Biochemist: The target is ferredoxin from Lactobacillales: MLCKIIPNKCIACGLCQIKAPNIFDYHDNGIVLFAKTAEEAITIPDDVPEDILEAYKACPTRAIILEK

The starting nanobody, numbered sequentially along its chain, is: QVQLVETGGGLVQPGGSLRLSCTASGFTSDAKYMRWVRQAPGKGLEWLSGIFVRDGIITYADSVKGRFTISRDNAKNTLYLQMNSLQPDDTAVYFCAAGDFPDYDYGYYNNVKEYWGQGTQVTVSS

Structure prediction before any mutation:
Amino acid sequence: MLCKIIPNKCIACGLCQIKAPNIFDYHDNGIVLFAKTAEEAITIPDDVPEDILEAYKACPTRAIILEK
Amino acid sequence: QVQLVETGGGLVQPGGSLRLSCTASGFTSDAKYMRWVRQAPGKGLEWLSGIFVRDGIITYADSVKGRFTISRDNAKNTLYLQMNSLQPDDTAVYFCAAGDFPDYDYGYYNNVKEYWGQGTQVTVSS
């Protein structure tokens, strides 16, 4: 399963980093990035970790995408 | 016409406090997300804190947690930033930004509009 970010939809709110601090980080300007890669997608287990799921649900602009 | 006006900047000594204000006007509806951002001399923009107007959810950057407090007066459409324990590296121009995006998901993802104030200078120096 893929977890993707869409930075141009991000409003710099910090919620994803708060919900899943080991997965998400942010640029100085608050725009989302992944903590451990410069890519805009990572592979995750098909049983989505709860912290990633909470970050996905909390994003007000759906800048986080979960897809198979 | 959308306007954001920041006030409350100035010169303070290290360890001091300031409270910034940002008054928003001209939105056809209330702004949905408001935030504080700063730019230190010679540096890029640094996000500090934000508040979601409807449900009151607040977030802080790690660099300011415990020292800064965001709040909002909904009746006045005014955003505040209480800054305590200020240090010289907090010296910057502080900006208020506000986003207006639809209540619904459709059509809005590519059209988030964000408006910025002119900034207010904060200088922390002995």

Structural biologist: The structures and effects on binding are a prediction model's presumably reasonable guesses, not measurements.

Biochemist: What does F52I/Y109E do to the nanobody?

Structural biologist: It is predicted to bind worse. In the parent, F52 in CDR2 rests against target I11, C13, L15 and P60, while Y109 in CDR3 meets target K9 and T61. The mutant has no reliable placement, so its contacts are unknown, but losing both rings probably costs packing.

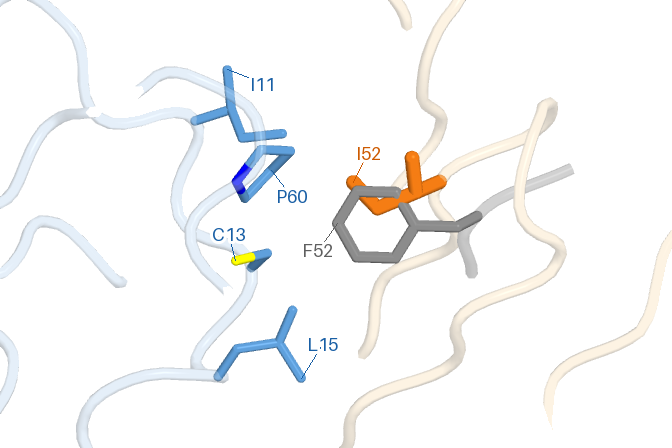
F52I near target I11, C13, L15 and P60, with the old side chain gray, the new orange and target residues blue. These views use one predicted model apiece and draw its polar contacts as dashes; the text goes by what most predictions agree on, which may be fewer bonds.

Biochemist: And Y33F/T59L/Y108V/Y109Q?

Structural biologist: This scores below the parent, with no convincing bound arrangement. Y33 in CDR1 and T59 in CDR2 hydrogen-bond to the target backbone at A12 and C13, respectively. Phenylalanine and leucine lack the necessary hydroxyls, which may contribute.

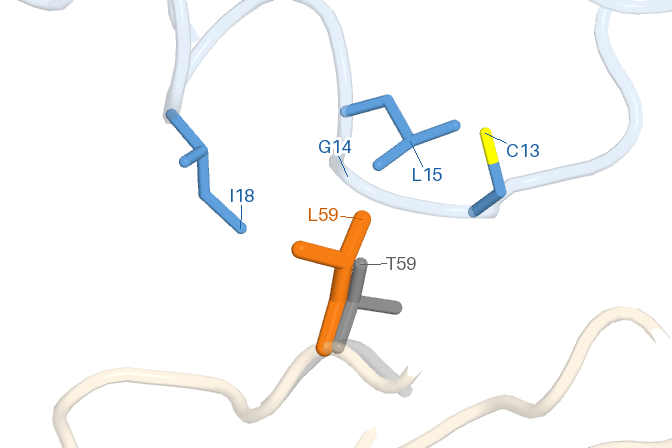
T59L overlaid on the parent's pose, with target C13, G14, L15 and I18.

Biochemist: How does Y33L/F52M/D105W fare?

Structural biologist: It is predicted to bind worse, and its position is uncertain. Y33 and F52 both cover target I11 and C13, and nonaromatic replacements may fit that patch poorly. D105 in CDR3 only grazes target R62.

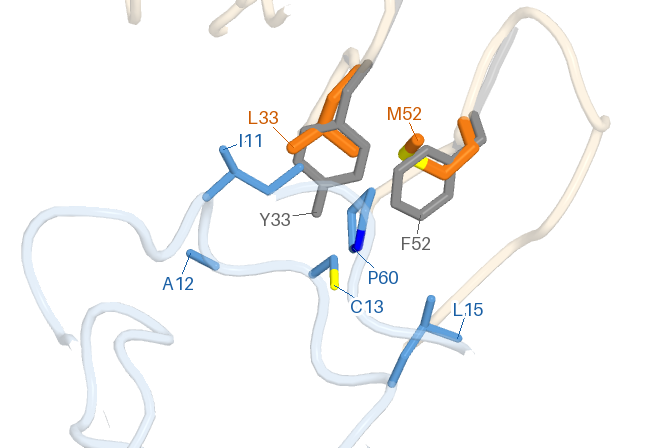
Y33L/F52M on the parent's pose, with target I11, A12, C13, L15 and P60.

Biochemist: What about Y33F/Y108K/Y109F?

Structural biologist: The mutant scores below the parent and cannot be placed confidently. Rings survive at 33 and 109, and Y108 has no steady contact to lose, so the missing hydrogen bond to target A12 is a plausible cause, though not isolated.

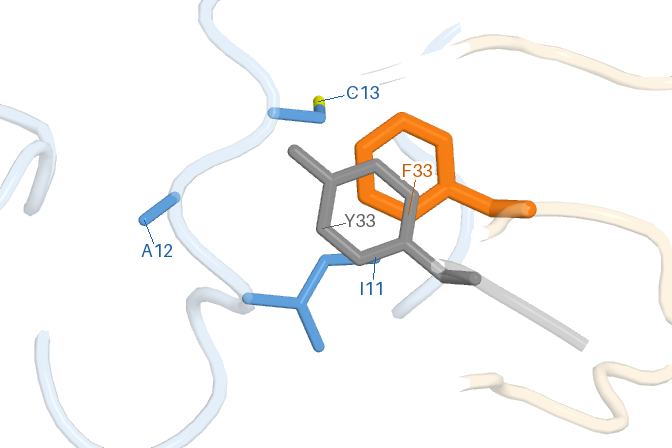
Y33F beside target I11, A12 and C13.

Biochemist: What happens with Y33W/R35W?

Structural biologist: Predicted binding is worse, with no dependable pose. Tryptophan cannot reproduce Y33's hydroxyl geometry, and R35 only brushes target I11, A12 and N29. Two bulky rings may crowd this part of CDR1.

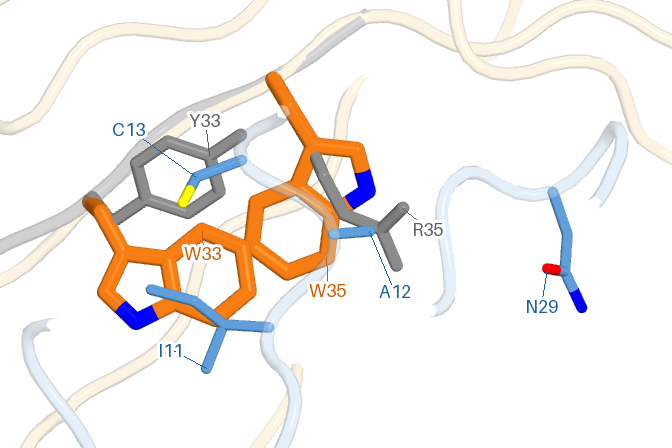
Y33W/R35W on the parent's pose, with target I11, A12, C13 and N29.

Biochemist: And Y33F/I57M/F101Q?

Structural biologist: It scores below the parent, its placement unresolved. Besides removing Y33's hydroxyl, it swaps a CDR3 ring lying against target I11 for a polar amide, probably a poorer partner for isoleucine. I57 in CDR2 hardly reaches target L15.

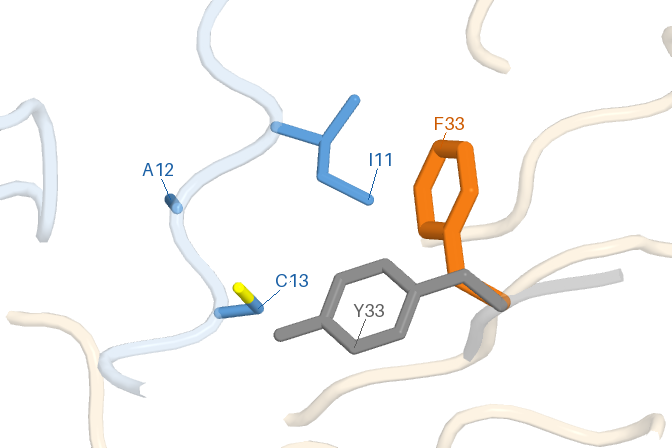
Y33F on the parent's pose, with target I11, A12 and C13.

Biochemist: What does K32P/G99F/D105Y/K113Y do?

Structural biologist: It is predicted to bind far better and becomes the parent. G99 in CDR3 has no steady target contact, whereas F99 lies against target I11, plausibly burying more of that hydrophobic side chain. Binder Y109 also gains packing with target P60. The other three new residues make no lasting contacts, so F99 is the likeliest contributor, although the four mutations arrive together.

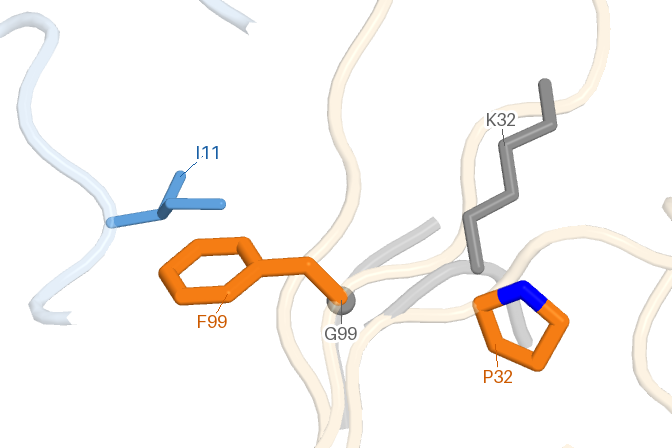
G99F and K32P, with target I11.

Biochemist: How about D100E/P102Y/Y105D?

Structural biologist: This scores above the parent and is carried forward, restoring D105. None of these CDR3 positions steadily touches the target before or after. Binder Y109 trades its packing against target P60 for a backbone-to-backbone hydrogen bond with it, so the loop may settle differently.

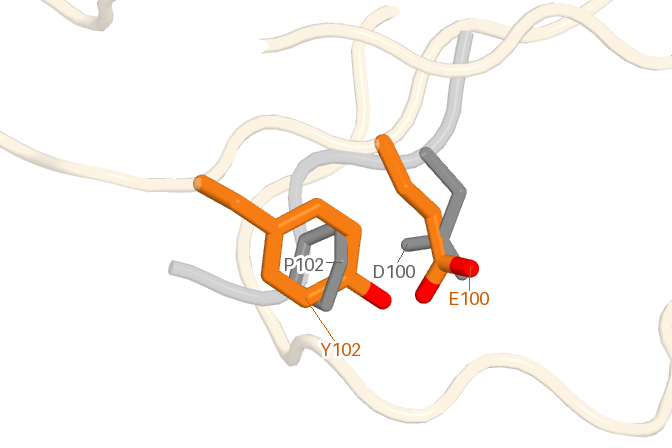
D100E and P102Y, with no target residue close enough to draw.

Biochemist: And Y33G/F99Y?

Structural biologist: It scores far below the parent, without a trustworthy pose. Glycine removes both Y33's packing across target I11, A12 and C13 and its hydrogen bond. Y99 may also bring a hydroxyl into a hydrophobic contact.

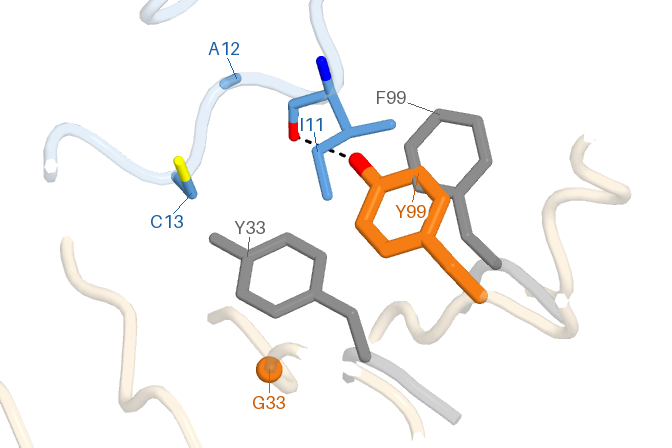
Y33G/F99Y beside target I11, A12 and C13.

Biochemist: What comes of Y33K/F52V?

Structural biologist: Binding is predicted to be far worse, and the new contacts are uncertain. A flexible, charged lysine and a short valine probably cannot replace two rings around target I11 and C13.

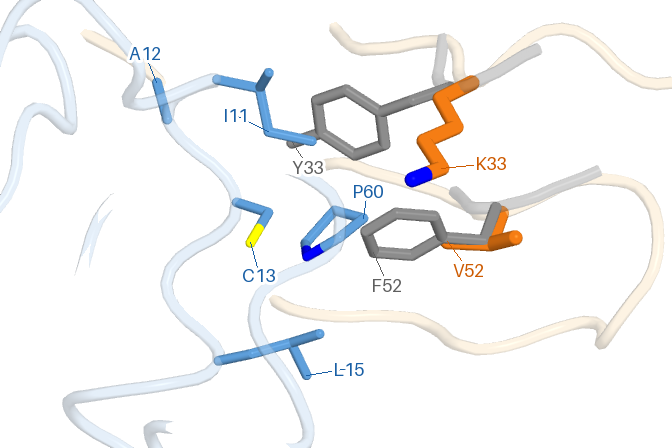
Y33K/F52V on the parent's pose, with target I11, A12, C13, L15 and P60.

Biochemist: And F99P/Y109R?

Structural biologist: That mutant scores far below the parent and has no reliable placement. Proline removes the ring against target I11 and constrains the CDR3 backbone. Y109 bonds to target P60 through its backbone, which arginine could also do in principle, so that mutation's share is unclear.

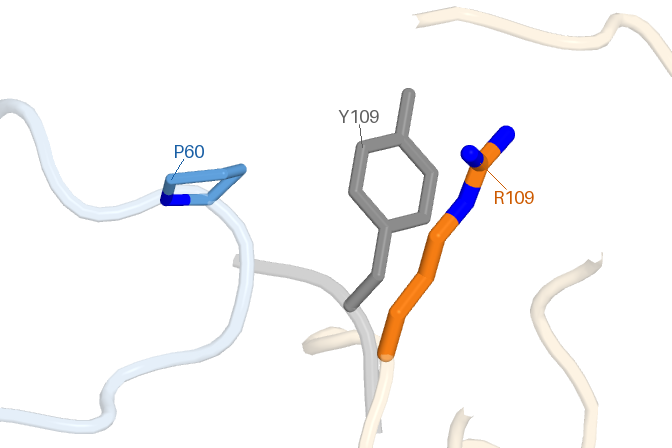
Y109R beside target P60.

Biochemist: What about P32K/Y108W?

Structural biologist: It is predicted to bind better, and both mutations stay. In the parent, Y108 leans on target R62 alone. The larger W108 spreads across target Y56, P60, T61 and R62 and hydrogen-bonds to the backbone of C59, presumably through its indole NH. That seems the likelier explanation, since neither P32 nor the restored K32 holds a target contact.

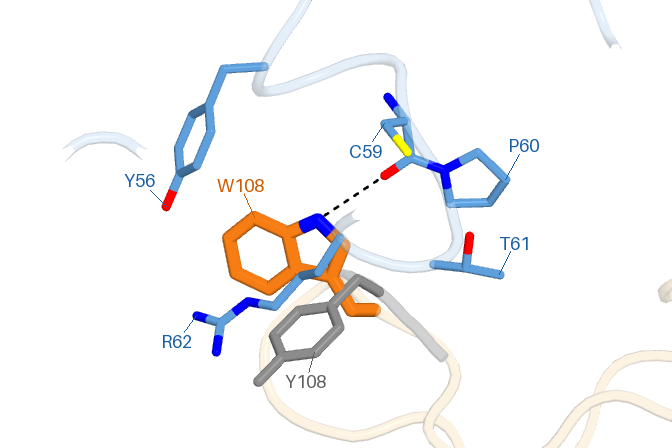
Y108W with target Y56, C59, P60, T61 and R62.

Biochemist: How does N110D/Y113K compare?

Structural biologist: It scores above the parent and replaces it, restoring K113. Neither CDR3 position engages the target steadily before or after, so the contacts do not explain the gain.

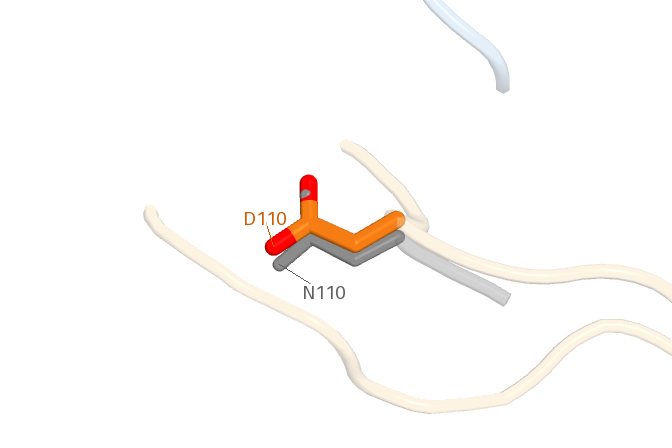
N110D, with no target residue near enough to show.

Biochemist: And R35F/F101W?

Structural biologist: This is predicted to bind far worse, with no clear pose. F101 fits against target I11 and T61, where tryptophan may be too large. R35 only skims target I11 and A12, but replacing its charge with a ring could disturb nearby binder residues.

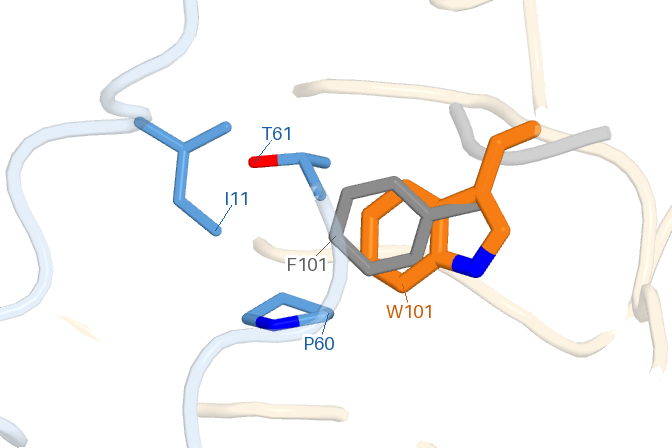
F101W on the parent's pose, with target I11, P60 and T61.

Biochemist: What does F52W/T59Y/F101W/W108F do?

Structural biologist: It scores far below the parent and cannot be positioned reliably. Three contacting side chains grow, possibly overcrowding the interface. The mutant also gives up the small threonine that bonds to target C13 and the indole that bonds to target C59.

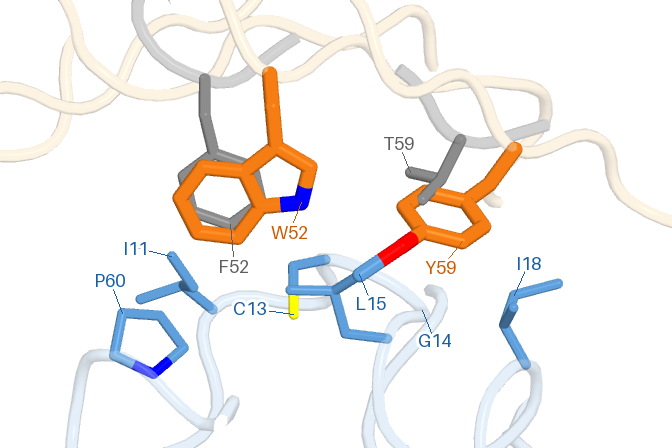
F52W and T59Y with target I11, C13, G14, L15, I18 and P60.

Biochemist: And Y33S/F99Y/F101V?

Structural biologist: It is predicted to bind far worse, with its pose in doubt. All three parent rings touch target I11. Serine and valine probably leave gaps, and serine is likely too short to bond to target A12 as tyrosine does.

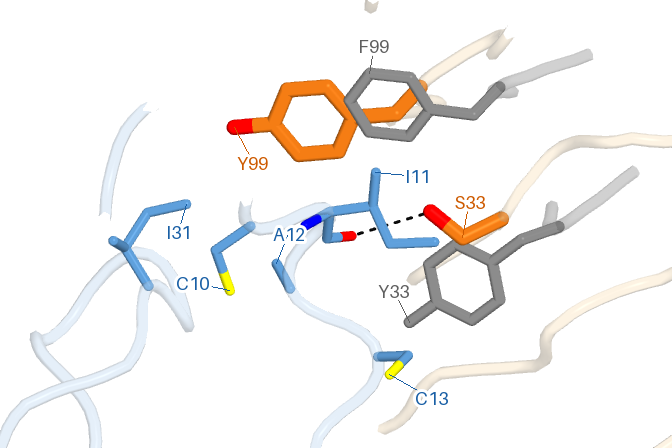
F99Y and Y33S with target C10, I11, A12, C13 and I31.

Biochemist: Which design is best overall?

Structural biologist: The parent that emerges from N110D/Y113K, which scores far above the start and has a confidently predicted interface. Its net mutations are G99F/D100E/P102Y/Y108W/N110D, all in CDR3: QVQLVETGGGLVQPGGSLRLSCTASGFTSDAKYMRWVRQAPGKGLEWLSGIFVRDGIITYADSVKGRFTISRDNAKNTLYLQMNSLQPDDTAVYFCAAFEFYDYDYGWYDNVKEYWGQGTQVTVSS

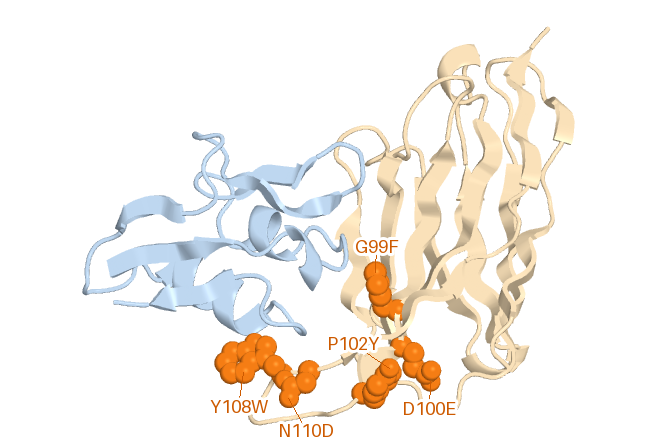
The final complex, with the target pale blue, the binder pale orange and side chains differing from the start as orange spheres.

Biochemist: So what does this target want from a binder?

Structural biologist: The predictions favor rings around target I11, supplied by binder Y33, F52, F99 and F101, plus W108 against target Y56, P60 and R62. They also favor hydrogen bonds to the target backbone: Y33 to A12, T59 to C13, W108 to C59 and the Y109 backbone to P60. Framework W47 bonds to target A12 and D28, and D62 to target Y26, though neither binder position is varied.

They argue against removing Y33's hydroxyl, replacing those rings with smaller or polar side chains, or adding bulk at 33, 52, 59 and 101. Every mutant combines mutations, so each single-position preference remains an inference.